# Mutating a nanobody against a bacterial acyl-CoA-binding protein

The target is a bacterial acyl-CoA-binding protein, a member of a family of small helical proteins that carry acyl-CoA esters. The site spans several helices and their neighbouring loops, mixing hydrophobic and charged side chains.

Target sequence: MSLIEEFTNAQERVKVLVERPDNLALLQLYSLFKQATAGDASTGKKPGMLDFVAKAKYEAWEAHQGKTKDQAMTEYIALVGELEGKNLK

Starting nanobody: DVQLVESGGGSVQAGGSLRLSCAASGRTLSIGAYAWFRQAPGKEREFVVAINLLGDRTSYADSVKGRFTISVDNAKDTVYLQMNSLKPEDTAVYYCAAHDVLIDSDAIYDYWGLGTQVTVSS

Predicted structure:
């Protein structure tokens, strides 16, 4: 299975998680996805400072600056696997 | 993905109280904020209150501060709006809205309910 196929598969698996990821994990799922698909945050639109949620999402994305799309895909896949492991008994 | 259904609206005399509910269903695991908006006839939709689940922060419009309280029961995926000391100017359709952390869009709220009517008579 190619990296892109694994990344696509992980996106589908996130939709059927049994338990809500904690807030850090949710922000990492978003931010790794953005880094993997759009690259560095410096190429994106900065959010206004009045929206706390949008600011948190942008800052999480910005923390991945310089990470390659392939590396972000790999880390996203690993995170989804970790979250699935926490849900298993 | 997510559906929001409001309930608990109705008619009440000024000074009275109502409690609105918003039941979320579907893929709710990535919701990061809930909000209530309202729209009176002939007016633009206005912000009432939001609760940010990522940072445990609430924000109230000045017009409702001290009278309205938002809360969330995460086990039931249900948002509440307790409305006390109601005034005729609170008469509106009240809408529940939700933000999905995993959606990347320019819209702040990704899901909206169809609304519930609140009527406050003097």
């Amino acid at each position: 299975m190619s990296l892109i196929e694994e990344f696509t598969n992980a996106q589908e698996r996130v939709k059927v998680l049994v338990e809500r990821p904690d807030n850090l994990a949710l922000l990492q799922l978003y931010s790794l996805f953005k880094q993997a698909t759009a690259g560095d945050a410096s190429t994106g639109k900065k959010p206004g400072m009045l929206d706390f949620v949008a600011k948190a999402k942008y800052e999480a994305w910005e923390a991945h600056q310089g990470k390659t799309k392939d590396q972000a895909m790999t880390e996203y896949i690993a995170l989804v696997g970790e979250l699935e492991g926490k849900n298993l008994k | 993905d997510v559906q929001l259904v409001e309930s608990g609206g109705g008619s009440v005399q000024a000074g009275g109280s109502l409690r609105l509910s918003c039941a979320a269903s579907g893929r709710t695991l990535s919701i990061g904020a809930y909000a209530w908006f309202r729209q009176a006839p002939g007016k633009e939709r206005e912000f009432v209150v939001a609760i940010n689940l990522l940072g445990d922060r609430t924000s109230y419009a000045d017009s409702v501060k001290g009278r309205f309280t938002i809360s969330v029961d995460n086990a039931k995926d249900t948002v509440y709006l307790q409305m006390n000391s109601l005034k005729p100017e609170d008469t509106a359709v009240y809408y529940c809205a939700a933000h999905d952390v995993l959606i990347d869009s320019d819209a702040i709220y990704d899901y909206w309910g169809l609304g519930t009517q609140v009527t406050v008579s003097s």

At the outset, the nanobody's CDR1 lies along the target from Lys15 to Arg20. CDR2 meets target Asn23, Leu27 and Val53, while CDR3 reaches target Leu26, Leu29, Tyr30, Lys34, Val53 and Lys57. Residues are numbered sequentially along each chain, without an antibody numbering scheme. All the structures and outcomes here are predicted, and none has been measured.

## 1. Leu29→Asp

Binder Leu29, in CDR1, rests against target Leu17, Glu19 and Arg20 and makes a backbone hydrogen bond to Arg20. With aspartate in its place, the variant ranks worse than the starting design. No reliable pose emerges, but a short, charged side chain probably covers this loop poorly and may be repelled by target Glu19.

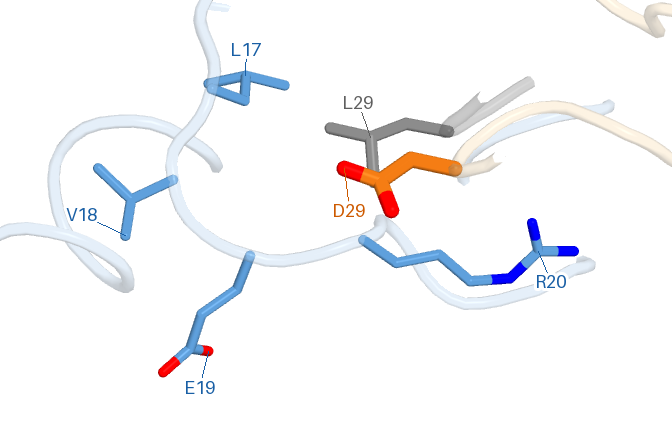
Leu29→Asp beside target Leu17, Val18, Glu19 and Arg20, with the old side chain gray, the new one orange and target residues blue. Each close-up shows one of several predicted models, with close polar atoms joined by dashes; the text follows the consensus of the predictions, so the two can differ.

## 2. Val101→Arg

In CDR3, binder Val101 sits against target Leu26 and Lys57, its backbone hydrogen-bonded to the lysine. Arginine here ranks far worse, and the nanobody cannot be placed with any certainty. A long, positive side chain is likely a poor match for a spot between a leucine and a lysine.

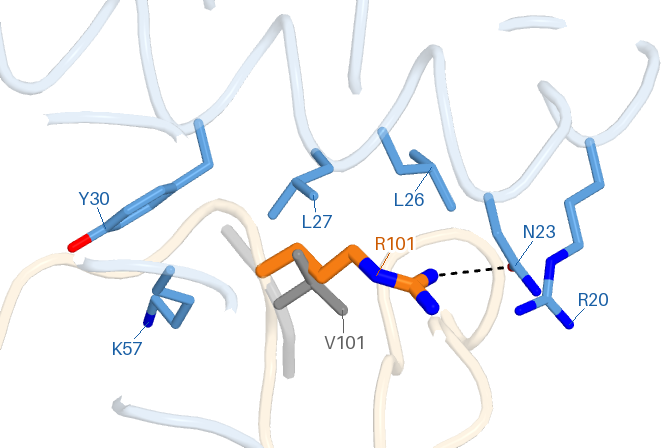
Val101→Arg among target Leu26, Leu27, Tyr30 and Lys57.

## 3. Val101→Met

Methionine now replaces the same binder valine, beside target Leu26 and Lys57. This variant ranks worse, so the starting design remains the current lead. There is no dependable pose to inspect, though the result suggests that hydrophobicity is not enough and that size or shape also matters.

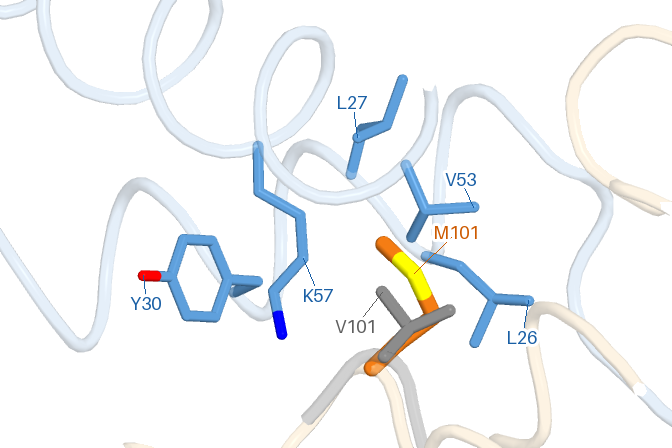
Val101→Met with target Leu26, Leu27, Tyr30, Val53 and Lys57.

## 4. Gly55→Ser

Binder Gly55, in CDR2, has no consistent contact with the target. The serine variant ranks better and becomes the current lead. Ser55 makes no lasting contact either, so the contacts do not explain the gain. Serine allows fewer backbone conformations than glycine and may steady the loop.

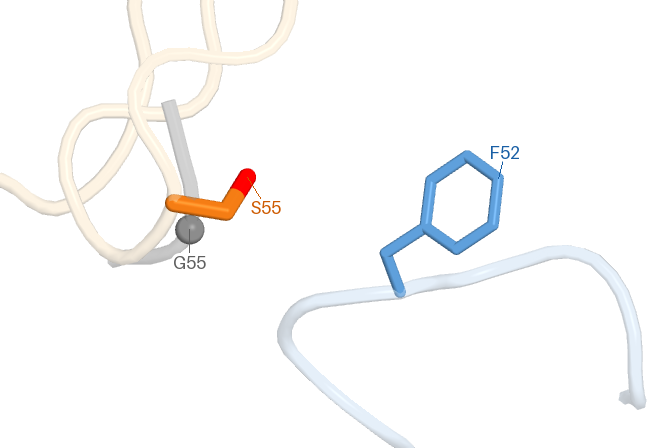
Gly55→Ser shown with target Phe52.

## 5. His99→Lys

At the start of CDR3, binder His99 leans on target Val53. Mutating it to lysine gives a variant that ranks better, and Lys99 joins Ser55 in the current lead.

The lysine keeps the Val53 contact, and binder Val101 now also reaches target Leu27. The new positive charge lies close to target Lys57, which should be unfavorable. Perhaps a better seating of CDR3 outweighs that repulsion.

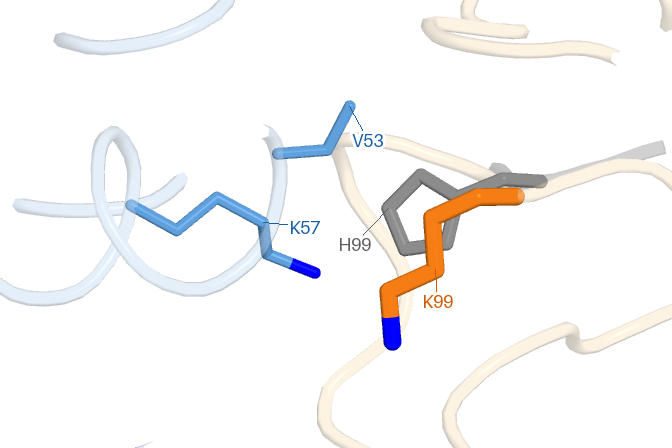
His99→Lys beside target Val53 and Lys57.

## 6. Leu53→Ile and Ile108→Lys

In the current lead, binder Leu53 of CDR2 only grazes target Arg20 and Asn23, and binder Ile108 of CDR3 just brushes target Asp51. With isoleucine at 53 and lysine at 108, the ranking is essentially unchanged, and neither mutation is kept. Both new residues stay at the fringe of the same neighbours, and no salt bridge to Asp51 appears.

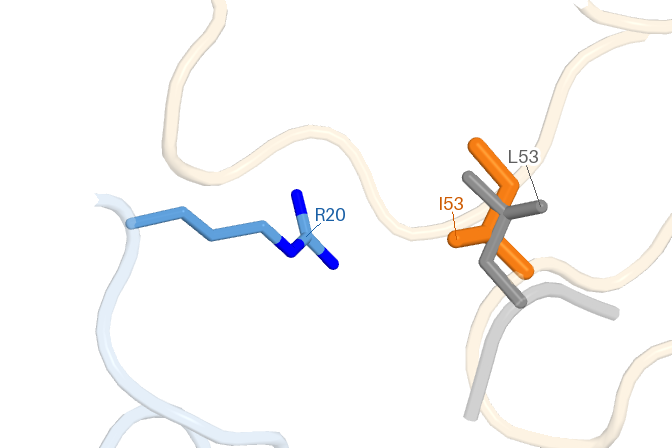
Leu53→Ile shown with target Arg20.

## 7. Leu54→Val

Binder Leu54, in CDR2, lies against target Asn23 and Val53 and forms a backbone hydrogen bond to Asn23. Shortened to valine, it gives a variant that ranks far worse.

Val54 merely skims target Asn23, Leu27 and Ala56 and loses the hydrogen bond, although binder Leu53 picks up a backbone bond to Asn23. Valine probably lacks the reach to fill the space that leucine occupies.

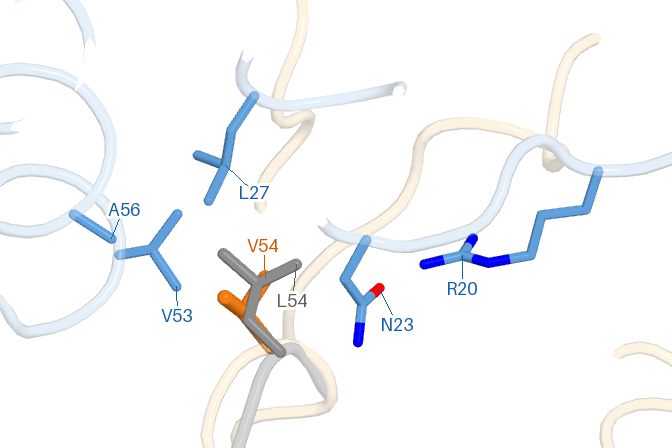
Leu54→Val among target Asn23, Leu27, Val53 and Ala56.

## 8. Arg27→Asn and Leu102→Val

Binder Arg27, in CDR1, lies against target Lys15, while binder Leu102, in CDR3, nestles among target Leu26, Leu29 and Tyr30. Changing them to asparagine and valine, respectively, ranks worse.

Asn27 hardly reaches Lys15, and Val102 keeps the target leucines but loses Tyr30. Both shorter side chains give up packing, so either or both could be responsible.

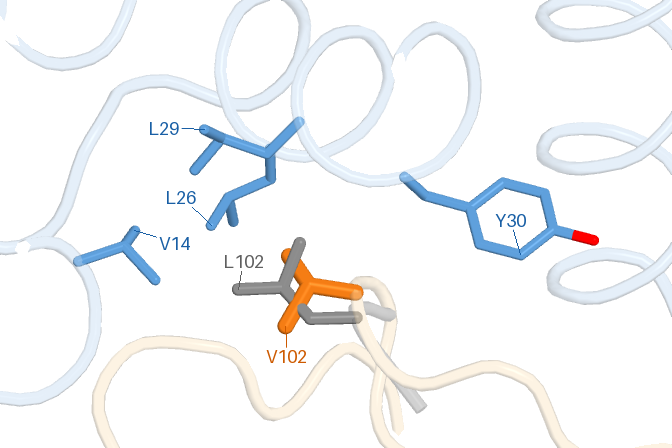
Leu102→Val with target Val14, Leu26, Leu29 and Tyr30.

## 9. Val101→Thr

Binder Val101 now contacts target Leu26, Leu27 and Lys57. Threonine preserves its shape while exchanging a methyl group for a hydroxyl. The variant ranks far worse.

Thr101 still meets Leu26 and Lys57 and keeps the backbone hydrogen bond to the latter, but the Leu27 contact is gone. The likely cost is a polar group in hydrophobic surroundings, which suggests that the right size alone does not suffice.

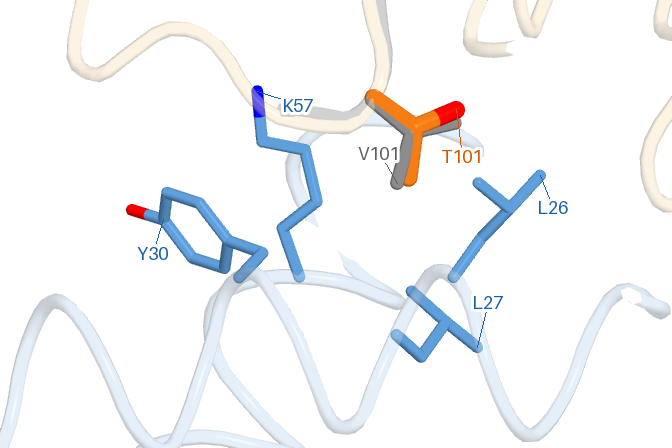
Val101→Thr beside target Leu26, Leu27, Tyr30 and Lys57.

## 10. Leu54→Phe

An aromatic ring replaces the side chain of binder Leu54, which touches target Asn23 and Val53. Against the current lead, this ranks far worse.

Phe54 retains the backbone bond to Asn23 and presses against target Asn23, Leu27 and Ala56. However, it gives up Val53, and binder Val101 loses its contact with Leu27. The ring may take that surface at the expense of CDR3, so a residue can look well packed while disturbing another loop.

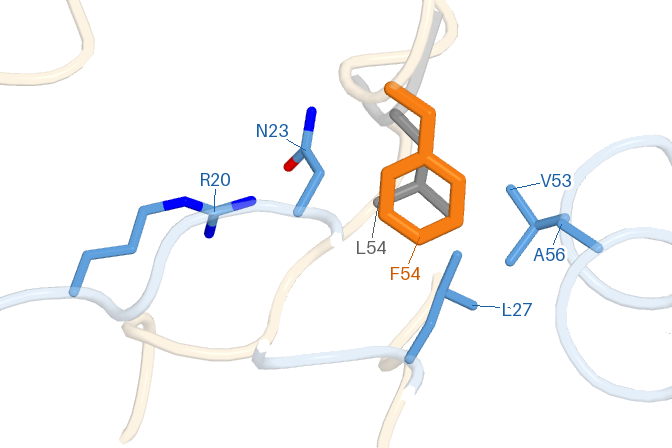
Leu54→Phe among target Asn23, Leu27, Val53 and Ala56.

## 11. Val101→Ile and Leu102→Val

These mutations lengthen one CDR3 side chain and shorten the next. Binder Val101 touches target Leu26, Leu27 and Lys57, and binder Leu102 touches target Leu26, Leu29 and Tyr30. The pair ranks far worse and yields no trustworthy pose. Overall hydrophobic bulk is conserved, so its placement seems to matter, though the effects of the two mutations cannot be separated.

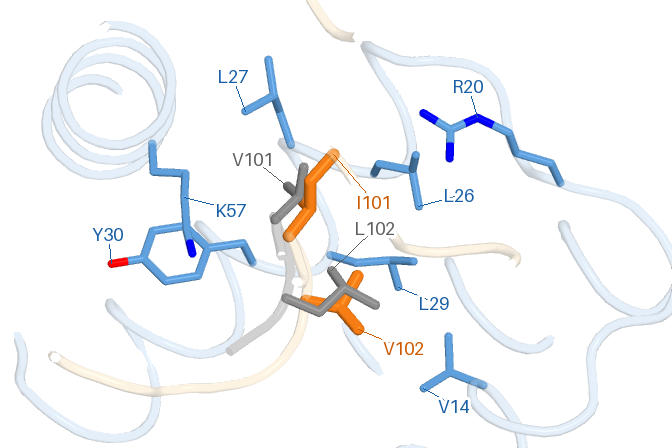
Val101→Ile and Leu102→Val with target Leu26, Leu27, Leu29, Tyr30 and Lys57.

## 12. Val101→Glu and Asp104→His

Glutamate replaces binder Val101 beside target Leu26, Leu27 and Lys57, and histidine replaces binder Asp104, the CDR3 residue salt-bridged to target Lys34. The result ranks far worse, with the nanobody's position left uncertain. Burying a carboxylate near leucines and removing the partner of Lys34 are both plausible costs, but this variant isolates neither.

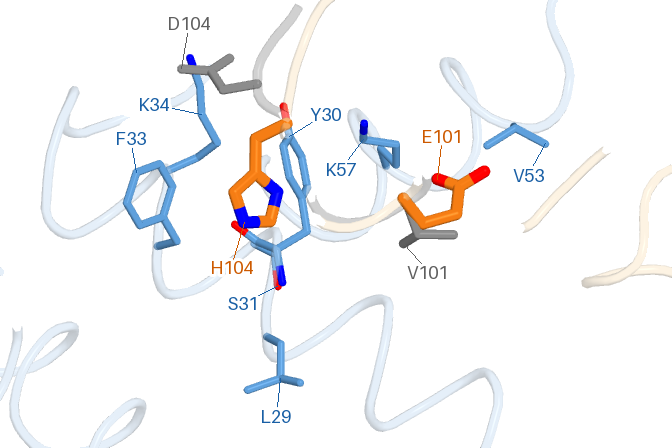
Val101→Glu and Asp104→His, laid onto the earlier design's pose, with target Tyr30, Phe33, Lys34, Val53 and Lys57.

## 13. Ile103→Val and Ile108→Arg

Binder Ile103 makes a backbone hydrogen bond to target Lys57, and binder Ile108, further along CDR3, has only a glancing contact with target Asp51. With valine at 103 and arginine at 108, the variant ranks better, and both mutations pass into the current lead.

Val103 keeps the backbone bond, Arg108 lightly brushes target Leu50 and Asp51, and binder Leu53 gains a backbone bond to target Asn23. Arginine might benefit from the nearby acid, but no salt bridge is seen, and the earlier variant containing Lys108 brought no gain. A subtle resettling of the loops is also possible, and neither mutation can take the credit alone.

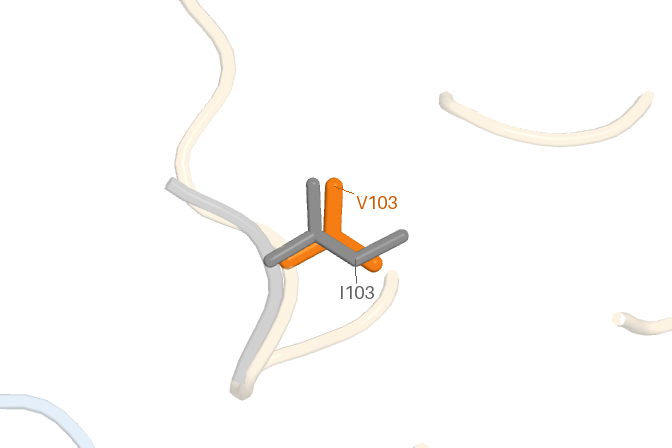
Ile103→Val, with no target residue near enough to be drawn.

## 14. Leu29→Tyr and Asp104→His

Binder Leu29 now lies along target Val18, Glu19 and Arg20, while binder Asp104 still pairs with target Lys34. Introducing tyrosine at 29 and histidine at 104 ranks far worse.

Tyr29 keeps the backbone bond to Arg20, hydrogen-bonds to the backbone of target Val14, and contacts target Arg20, Pro21 and Leu26. His104 settles against target Tyr30 and Phe33 without the salt bridge, and binder Val101 loses its packing against target Lys57. The new contacts apparently do not repay those lost. Both variants containing His104 fare badly, which casts suspicion on it, but each carries another mutation.

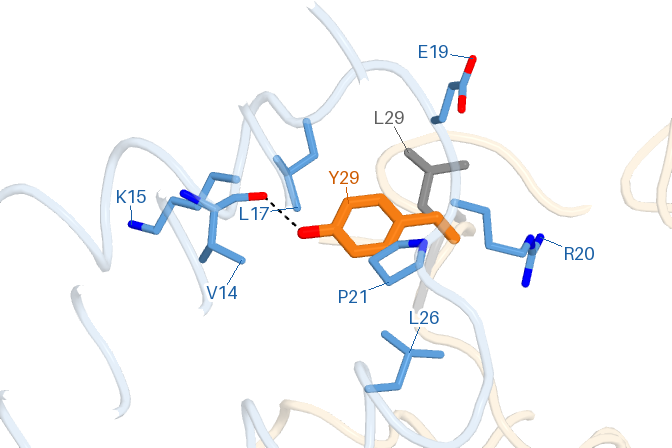
Binder Leu29→Tyr among target Val14, Glu19, Arg20, Pro21 and Leu26.

## 15. Val101→Phe

Phenylalanine takes the place of binder Val101 against target Leu26, Leu27 and Lys57. It ranks far worse than the current lead, and no convincing arrangement of the complex is found. As with methionine, the likeliest reading is that this space does not accommodate a larger side chain.

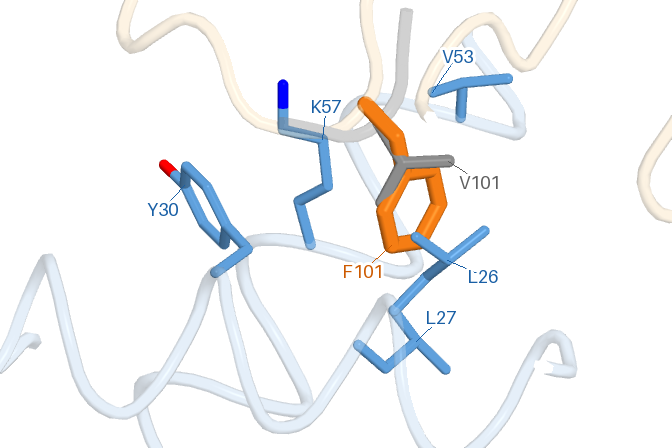
Val101→Phe with target Leu26, Leu27, Tyr30, Val53 and Lys57.

## 16. Ser59→His

Binder Ser59, in CDR2, is only just within reach of target Phe52. The histidine variant ranks about level with the current lead and is not carried forward. His59 has no persistent target contact, consistent with a position that contributes little to the interface.

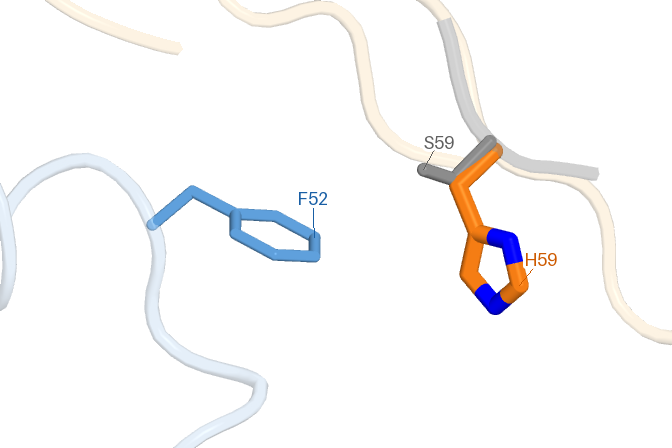
Ser59→His shown with target Phe52.

## 17. Leu54→Arg

Binder Leu54 now sits among target Asn23, Leu27 and Val53, with its backbone bond to Asn23 intact. Arginine at this position ranks far worse. The pose is too uncertain to read, but a long, charged side chain probably suits this largely hydrophobic spot in neither shape nor chemistry.

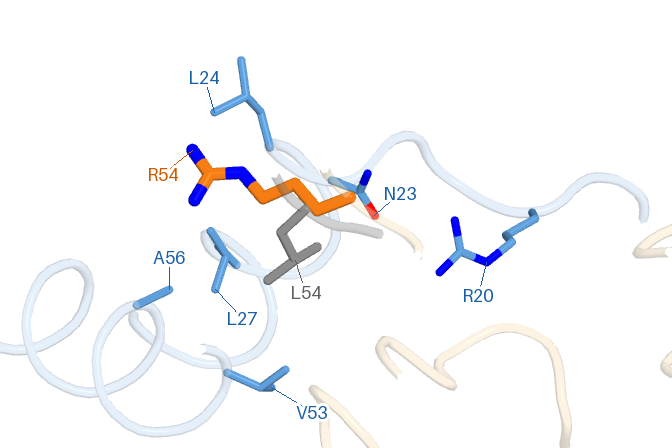
Leu54→Arg among target Arg20, Asn23, Leu27, Val53 and Ala56.

## The final design and what the target wants

The best design is variant 13, which carries Gly55→Ser, His99→Lys, Ile103→Val and Ile108→Arg. It ranks far better than the starting nanobody, and its interface is predicted with confidence.

Final nanobody: DVQLVESGGGSVQAGGSLRLSCAASGRTLSIGAYAWFRQAPGKEREFVVAINLLSDRTSYADSVKGRFTISVDNAKDTVYLQMNSLKPEDTAVYYCAAKDVLVDSDARYDYWGLGTQVTVSS

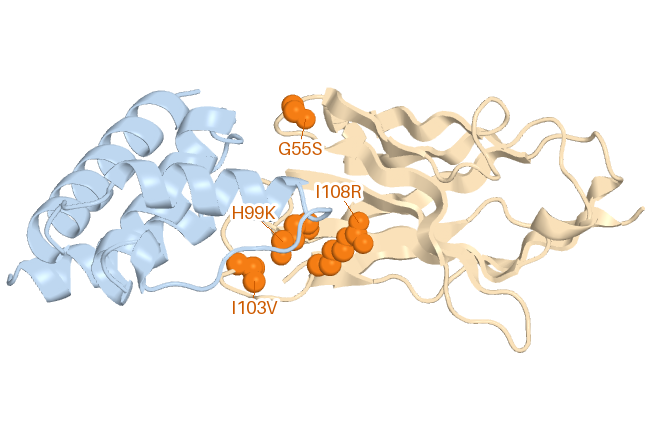
The whole final complex, with the target pale blue, the binder pale orange and the side chains that differ from the start as orange spheres.

The predictions favor a closely fitted aliphatic centre. Binder position 101 wants valine against target Leu26, Leu27 and Lys57, and position 54 wants leucine against target Asn23, Leu27 and Val53. Every replacement tried at either position ranks lower. Leucine also seems preferred at binder 102, where it reaches target Leu26, Leu29 and Tyr30, although it is only mutated in combination.

Around that centre, the models favor leucine at binder 29 along target Val18 to Arg20. On the weaker evidence of paired mutations, they also favor binder Asp104 opposite target Lys34 and binder Arg27 against target Lys15. Backbone hydrogen bonds tie binder 29 and 31 to target Arg20, binder 53 and 54 to target Asn23, and binder 100, 101 and 103 to target Lys57, so loop shape is probably worth preserving.

The predicted gains come from beside the main anchors: serine at binder 55, lysine at 99, and valine at 103 together with arginine at 108. The predictions argue against extra bulk, polarity or charge at 101, a shorter, aromatic or positively charged residue at 54, and aspartate at 29.